Side-chain substitutions in a minibinder against an archaeal acylphosphatase

The binder covered a patch of an archaeal acylphosphatase made up of a glycine-containing loop, the helix that follows it, and neighbouring loops and strand ends. This surface offered exposed backbone, aromatic rings and charged side chains. Every structure and binding outcome described here was computed, and none came from measurement.

Target sequence: MKRVHIFISGIVQGVFFRSNIKEKANKLNLKGFVKNLPNGKVEAIFEGKEENINEILKFCKKGPSGANIKDVEIKEGKVNNEFNSFEVRY

Starting binder, 91 residues: QLKIIFKKALKFSKEDYKFIKKVLKEDFKKKYKKLAKIFLKELNKNEDDEVDVEDVILFLIRIGKAEITKDNIVYLYYKGRVYIMKLKKIQ

The two are predicted to dock like this:
């Protein structure tokens, strides 16, 4: 089990990024959240199996169609079982 | 990025959603035609009005079809006219 806290910058809002992340996180049995930040970034936390976190991070670095990813900041942390599901937050 | 009322889940009225799809199908300036087609394809994956209002508004602003004020009033531009969009909270 692994936990990552990420910030995605670029043209990353208004491109269905959060809904695509939620769909993939659910298929990968990841828990956490994704949200748009007022500064234009997308924030997410993923908790789950390391191989599945690695897979969703590959998606975050690529982005959905219409996105332009400039950077993905990744902060690793200890699992604390904070989440029961994966949610889009506002 | 603009500070918008994205802190709450919102939805369009059925009429506004239908109108937004019409705006997106309009023959845009060449610069945005490809992006609008991609966006409309993603939007149509939702079989009803269950769509992320924030993504739609931000995309419309990106392509010059909408503005948002400091008071979170959204103006939509279509065929030289201005329409005010009314957003409803989802409980």
């Amino acid at each position: 089990m692994k936990r990552v806290h990420i910030f995605i910058s670029g043209i990353v809002q208004g491109v269905f990024f959060r809904s695509n992340i939620k769909e993939k996180a659910n298929k990968l049995n990841l828990k956490g959240f994704v949200k748009n930040l007022p500064n234009g970034k997308v924030e997410a936390i993923f908790e789950g199996k390391e191989e599945n976190i690695n897979e969703i991070l590959k998606f975050c670095k690529k982005g959905p169609s219409g996105a332009n990813i400039k950077d993905v900041e990744i902060k690793e942390g200890k699992v604390n079982n904070e989440f029961n599901s994966f949610e889009v937050r506002y | 990025q603009l500070k918008i009322i994205f802190k709450k889940a919102l939805k369009f009225s059925k009429e506004d959603y239908k109108f937004i799809k019409k705006v997106l199908k309009e023959d845009f300036k060449k610069k945005y035609k490809k992006l609008a087609k991609i966006f409309l394809k993603e939007l149509n994956k939702n079989e009803d009005d269950e769509v992320d209002v924030e993504d739609v508004i931000l995309f419309l602003i990106r392509i010059g079809k909408a503005e948002i004020t400091k008071d979170n009033i959204v103006y939509l531009y279509y065929k030289g006219r201005v329409y005010i969009m009314k957003l409803k909270k989802i409980q």

In the starting model, Phe39, Glu42 and Leu43 of the binder's second helix surrounded target Phe16, while binder Ile38 rested against target Ser65. From the third helix, Asp55 hydrogen-bonded to the target backbone at Gly14, Val15 and Phe16, and Leu58 covered target Gln13 and Gly14. Binder Asp52, Glu54 and Asp55 formed salt bridges with target Arg18. Each variant was built on the current lead, initially this design, and compared with it.

The binder was first altered by Q1T and F59H, and its predicted grip on the target loosened. Neither glutamine nor threonine at the N-terminus made lasting contact, and histidine in the third helix only grazed target Gly14, as phenylalanine had. Elsewhere, binder Leu43 left target Phe16 and Asp55 lost its bond to the target's Val15 backbone. The more polar ring may have unsettled that helix, but the substitutions were not separated.

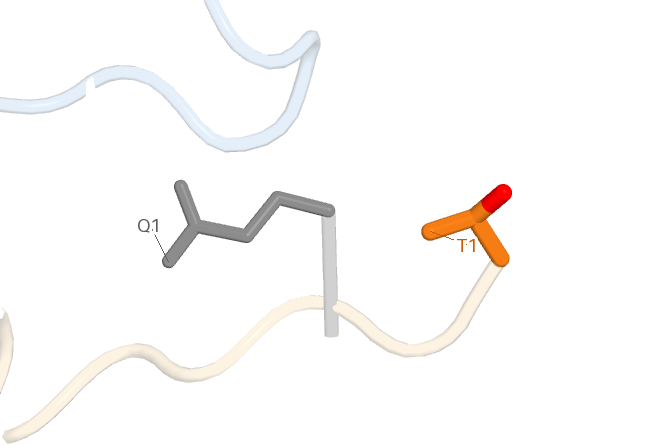
Q1T, with the old binder laid onto the new pose, the old side chain gray and the new one orange; target residues, blue in close-ups, are too distant to be drawn. Here and below, any dashes link polar atoms that lie close in one sampled model; only those that persist from model to model count as bonds in the text.

The binder with K3F and E42Q was predicted to outbind the starting design and became the current lead. Lys3, in the N-terminal loop, had made no stable contact, whereas phenylalanine lay across target Pro38, Asn39 and Gly40, a turn whose proline and exposed backbone could suit a flat ring. Gln42 stayed against target Phe16 while shedding the glutamate's charge. Either change may have supplied the gain.

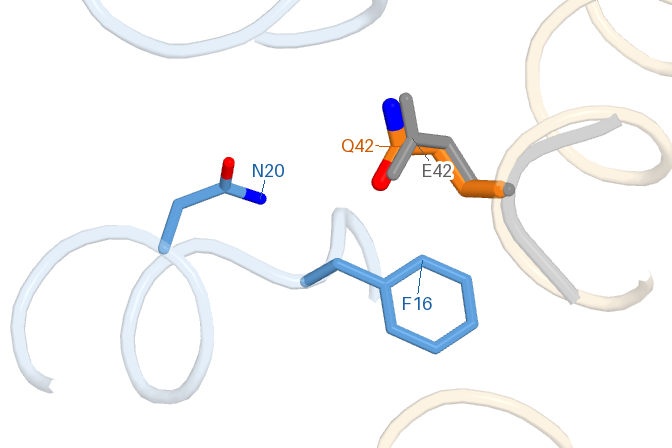
E42Q, shown with target Phe16 and Asn20.

For the I5V variant, the prediction was weaker binding. Ile5, in the same loop, had only brushed target Tyr90, and the shorter valine settled against target Pro38. Binder Ala9 also reached Tyr90, and binder Glu50 paired with target Lys22. These added contacts did not explain the decline.

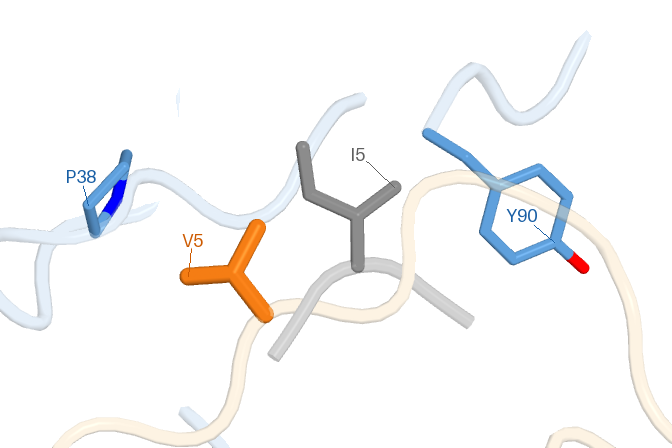
I5V, shown with target Pro38 and Tyr90.

K8E and N46Y were introduced together, and the modelled grip tightened. Glu8 largely gave up the contact that Lys8 had made with target Tyr90, which binder Ala9 now met. In the loop after the second helix, Asn46 had held no lasting contact, but tyrosine lay against target Phe16 and Ser19 and hydrogen-bonded to target Glu23. Extending the cover around Phe16 was a plausible source of the gain, though untested alone. Both substitutions joined the current lead.

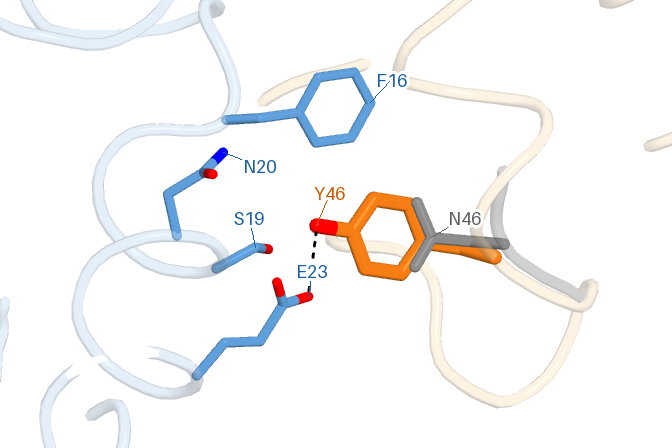
N46Y, shown with target Phe16, Ser19, Asn20 and Glu23.

The binder with E8L matched the current lead in predicted binding and was not retained. Glutamate had merely skimmed target Tyr90, and leucine found no stable partner. Binder Asp52 took over from Ala9 at Tyr90. The indifference to charge suggested that position 8 contributed little directly.

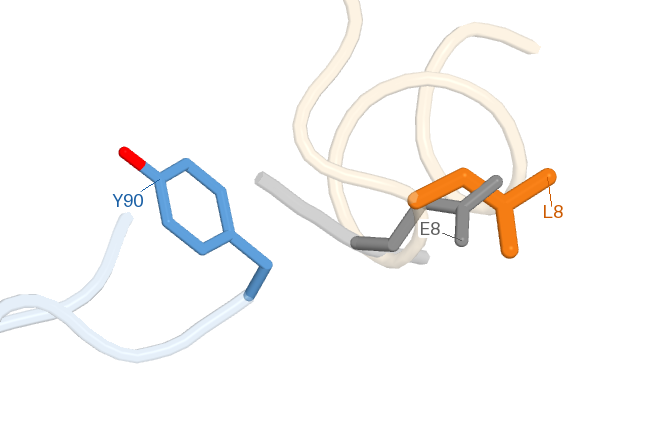
E8L, shown with target Tyr90.

In the variant carrying A9V and L43I, computed binding fell. Valine lost the contact that the smaller Ala9 had made with target Tyr90. Ile43 still met target Phe16, but its branch near the backbone is less favourable in a helix and may have changed the fit. Either substitution could have been responsible.

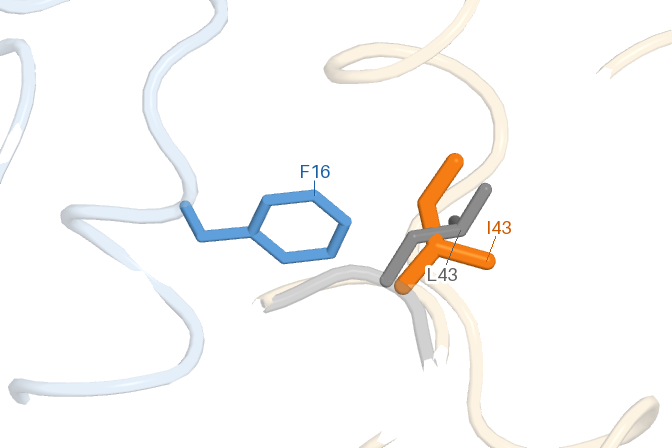
L43I, shown with target Phe16.

F3L and F6Y left the predicted grip about as it was, and the current lead was kept. Leu3 lost the phenylalanine's contact with target Gly40, and Tyr6 lost the faint contact of Phe6 with target Tyr90. New hydrogen bonds, from binder Asp52 to Tyr90 and from binder Asp55 to the target's Val15 backbone, may have compensated. A ring at position 3 thus appeared dispensable in this setting.

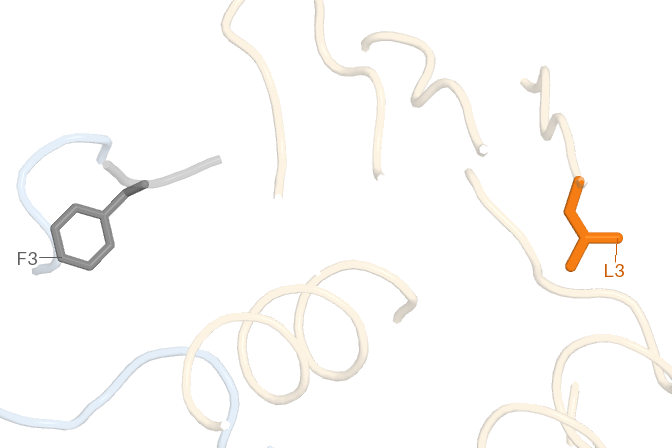
F3L, with the old binder laid onto the new pose and no target residue near enough to be drawn.

The binder with F3W and L43K was predicted to underperform the current lead by a wide margin. The bulkier tryptophan left target Gly40 and only grazed target Pro38. Lys43 still lay against target Phe16, but brought a charge into a largely nonpolar cluster. The cost of shielding that charge from water was a plausible cause, although the tryptophan may have shared the blame.

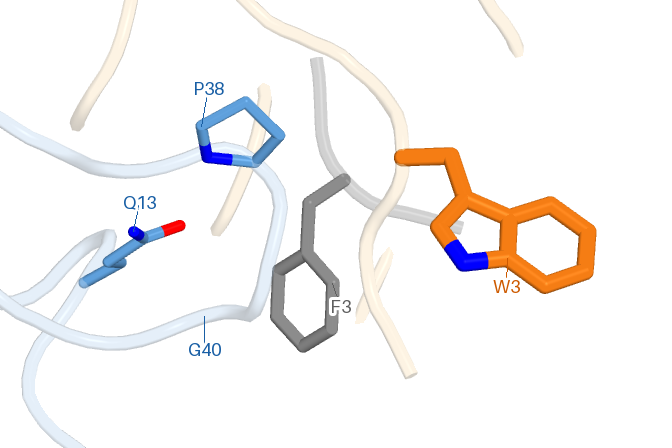
F3W, shown with target Gln13, Pro38 and Gly40.

With V56F, the expected affinity dropped. Val56, in the third helix, had sat at the very edge of target Phe16, and phenylalanine made no lasting target contact at all. The larger ring may have crowded the binder's own packing, since the contacts gained elsewhere gave no reason for a loss.

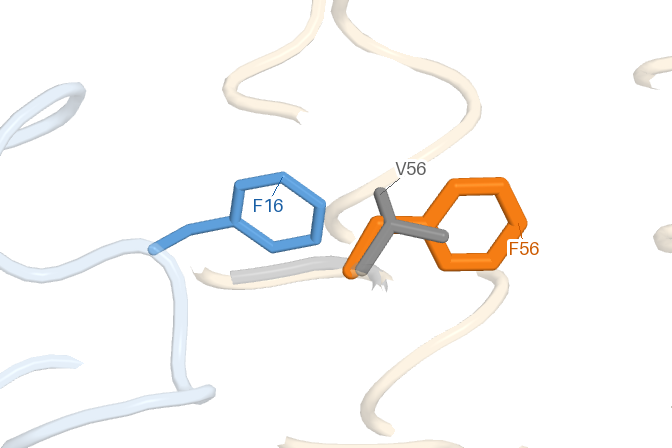
V56F, shown with target Phe16.

The binder was next altered by F3K and Q42K, which greatly loosened its predicted grip. Restoring Lys3 exchanged the contact with target Gly40 for a glancing one with target Pro38. Lys42 stayed against target Phe16 and hydrogen-bonded to the backbone of target Ser65, while binder Ile38 lost Ser65 and binder Val51 lost Phe16. The lysine may have gained its bond at the expense of nonpolar packing, but its effect was not isolated.

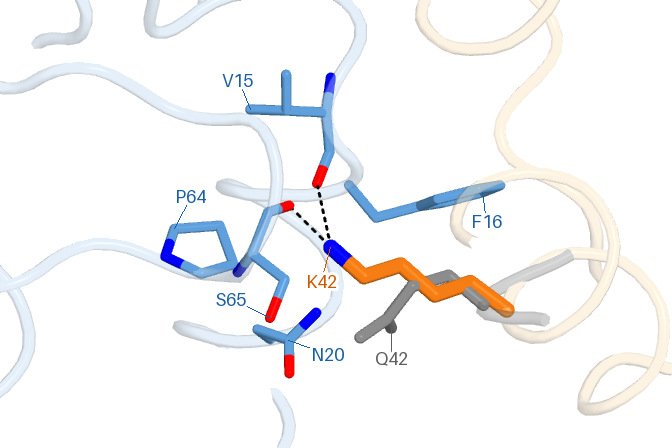
Q42K, shown with target Val15, Phe16, Asn20, Pro64 and Ser65.

The binder with E8D and L58P fell short of the current lead in computed binding. Asp8 lost the marginal contact with target Tyr90. Pro58 kept target Gly14 but no longer covered target Gln13, and binder Asp55 lost both its packing and its hydrogen bond at Gly14. Proline lacks the amide hydrogen that a helix needs, so distortion of the third helix was the likelier explanation.

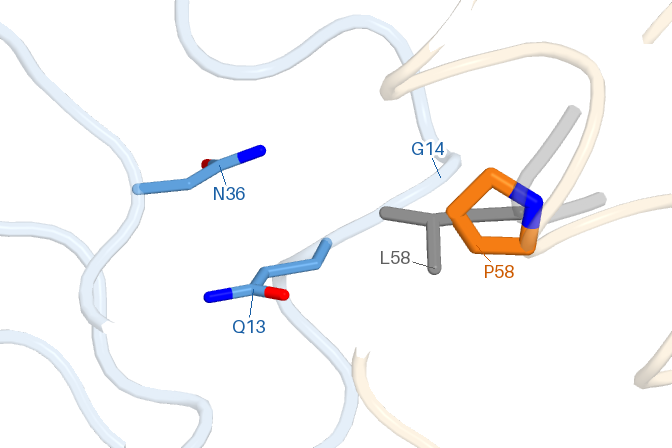
L58P, shown with target Gln13, Gly14 and Asn36.

For F6Y on its own, predicted binding was essentially unchanged, and the current lead stood. Both rings only skirted target Tyr90, so the added hydroxyl had no evident partner. Binder Asp52 again replaced Ala9 at Tyr90, suggesting that this target ring could be met in more than one way.

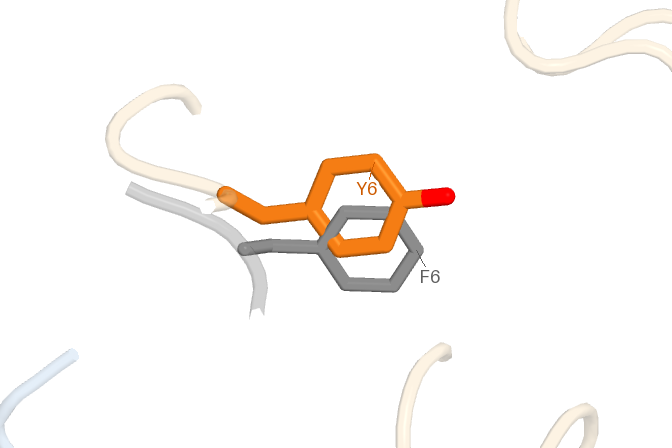
F6Y, with no target residue near enough to be drawn.

L43I combined with Y46F loosened the modelled grip. Ile43 remained against target Phe16, and Phe46 kept the contacts with target Phe16 and Ser19, but without a hydroxyl it could not bond to target Glu23. That loss may have mattered, although L43I had also appeared in an earlier variant predicted to be weaker.

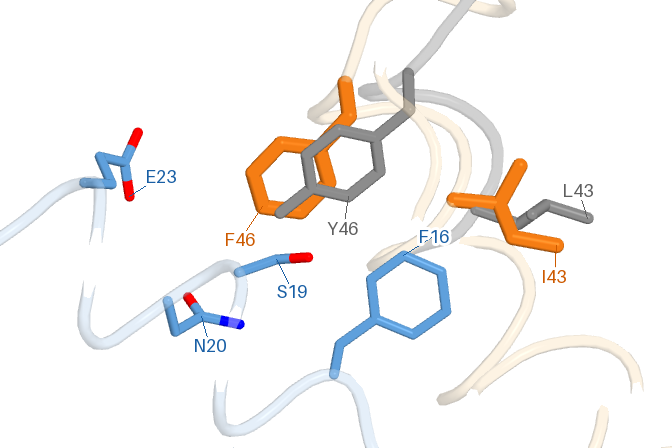
Y46F and L43I, shown with target Phe16, Ser19, Asn20 and Glu23.

The binder with I5T was predicted to outbind the current lead and replaced it. By this stage Ile5 lay against target Asn36, Leu37 and Pro38. Threonine withdrew to the fringe of target Tyr90, and binder Phe3 moved from target Gly40 onto the vacated patch. Smaller size alone seemed an insufficient reason, since valine had fared poorly here, albeit in an earlier lead. The polar threonine may have been more readily exposed to water, leaving the patch to the ring.

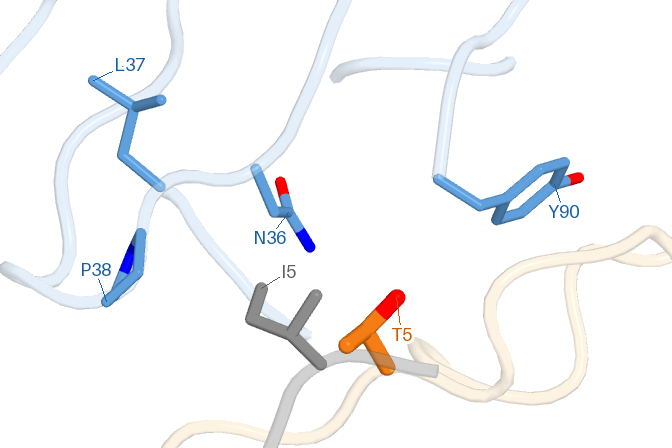
I5T, shown with target Asn36, Leu37, Pro38 and Tyr90.

For the variant with L43M and Y46N, the prediction was much weaker binding. Met43 lost the leucine's contact with target Phe16, and the restored Asn46 reached neither Phe16 nor target Ser19. Binder Phe3 also slipped from target Asn36, Leu37 and Pro38 back to Gly40. Uncovering Phe16 at both positions probably accounted for much of the decline.

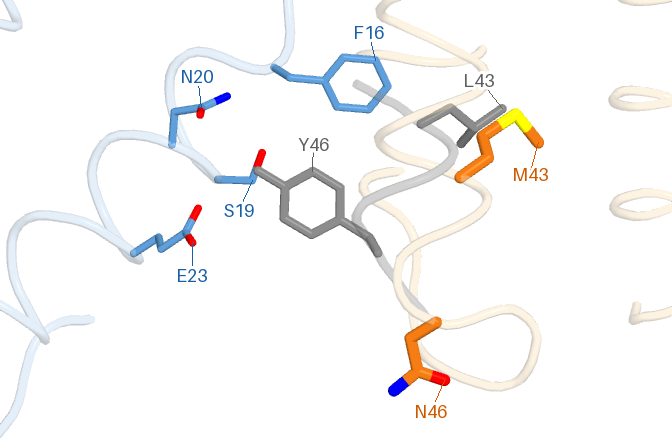
Y46N and L43M, shown with target Phe16, Ser19, Asn20 and Glu23.

The binder was then altered by Y17L and L43M, and its computed grip loosened. Position 17, in the first helix, had no stable target contact with either residue, so any effect was presumably indirect. Met43 did meet target Phe16 here, but binder Phe3 lost target Asn36 and Leu37, and binder Glu54 lost target Tyr90. The milder decline than in the preceding variant was consistent with a useful role for binder Tyr46.

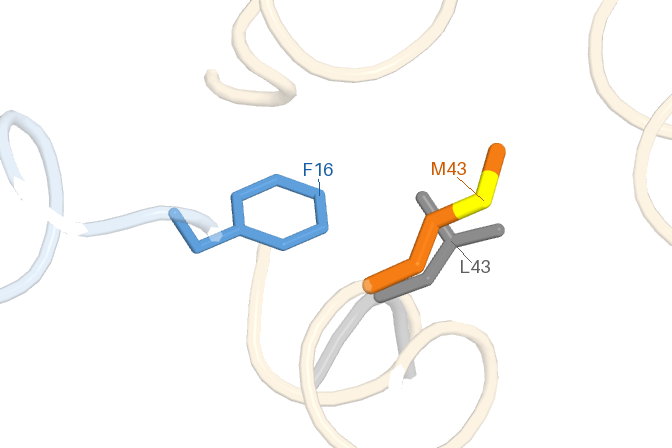
L43M, shown with target Phe16.

The binder with Q1E and D55G was predicted to underperform the current lead severely, and it could not be placed reliably on the target. Gln1 had only brushed target Asn39 and Gly40, whereas Asp55 had nestled against target Gly14 and hydrogen-bonded to its backbone. Glycine removes that carboxylate and tends to destabilize helices, making D55G the more probable cause, though it was not tested alone.

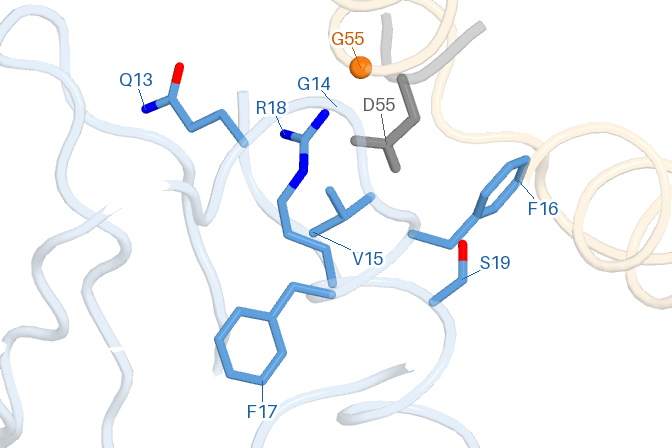
D55G, shown with the target stretch from Gln13 to Ser19.

The best design overall carried K3F, I5T, K8E, E42Q and N46Y. It was predicted to bind far better than the starting design, with a confidently modelled interface.

Final binder: QLFITFKEALKFSKEDYKFIKKVLKEDFKKKYKKLAKIFLKQLNKYEDDEVDVEDVILFLIRIGKAEITKDNIVYLYYKGRVYIMKLKKIQ

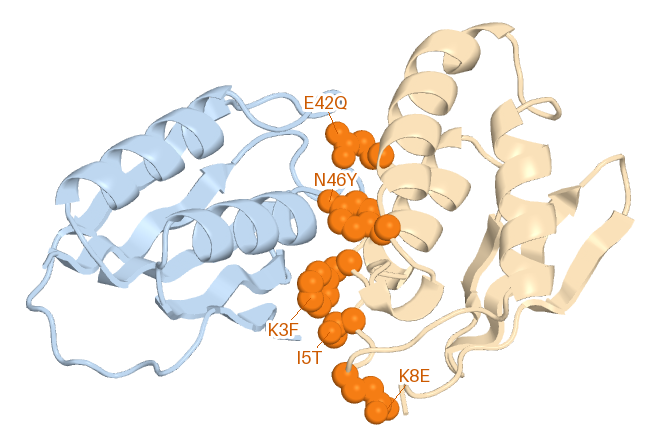
The final complex, with the target pale blue, the binder pale orange and the side chains that differ from the start as orange spheres.

Taken together, the predictions favoured a largely nonpolar, uncharged enclosure for target Phe16, formed by binder Phe39, Gln42, Leu43 and Tyr46. Gln42 also bonded to target Asn20, and Tyr46 reached target Ser19, although its bond to Glu23 did not persist in the final model. Every variant that replaced Leu43 was predicted to be weaker, though each carried a second substitution.

The predictions also favoured an intact third helix, with Asp55 bonded to the backbone of target Gly14 and Leu58 covering Gln13 and Gly14. Acidic residues at binder positions 52 and 54 complemented target Arg18. At the periphery, the preferred arrangement placed binder Phe3 over target Asn36 to Pro38, with a small polar residue at position 5, Ala9 against target Tyr90 and Ile38 against target Ser65. Positions 6 and 8 tolerated some change. The features to avoid, with the caution that most arose in paired substitutions, were lysine beside target Phe16, loss of the ring at binder position 46, extra bulk at position 56, and glycine or proline in the third helix.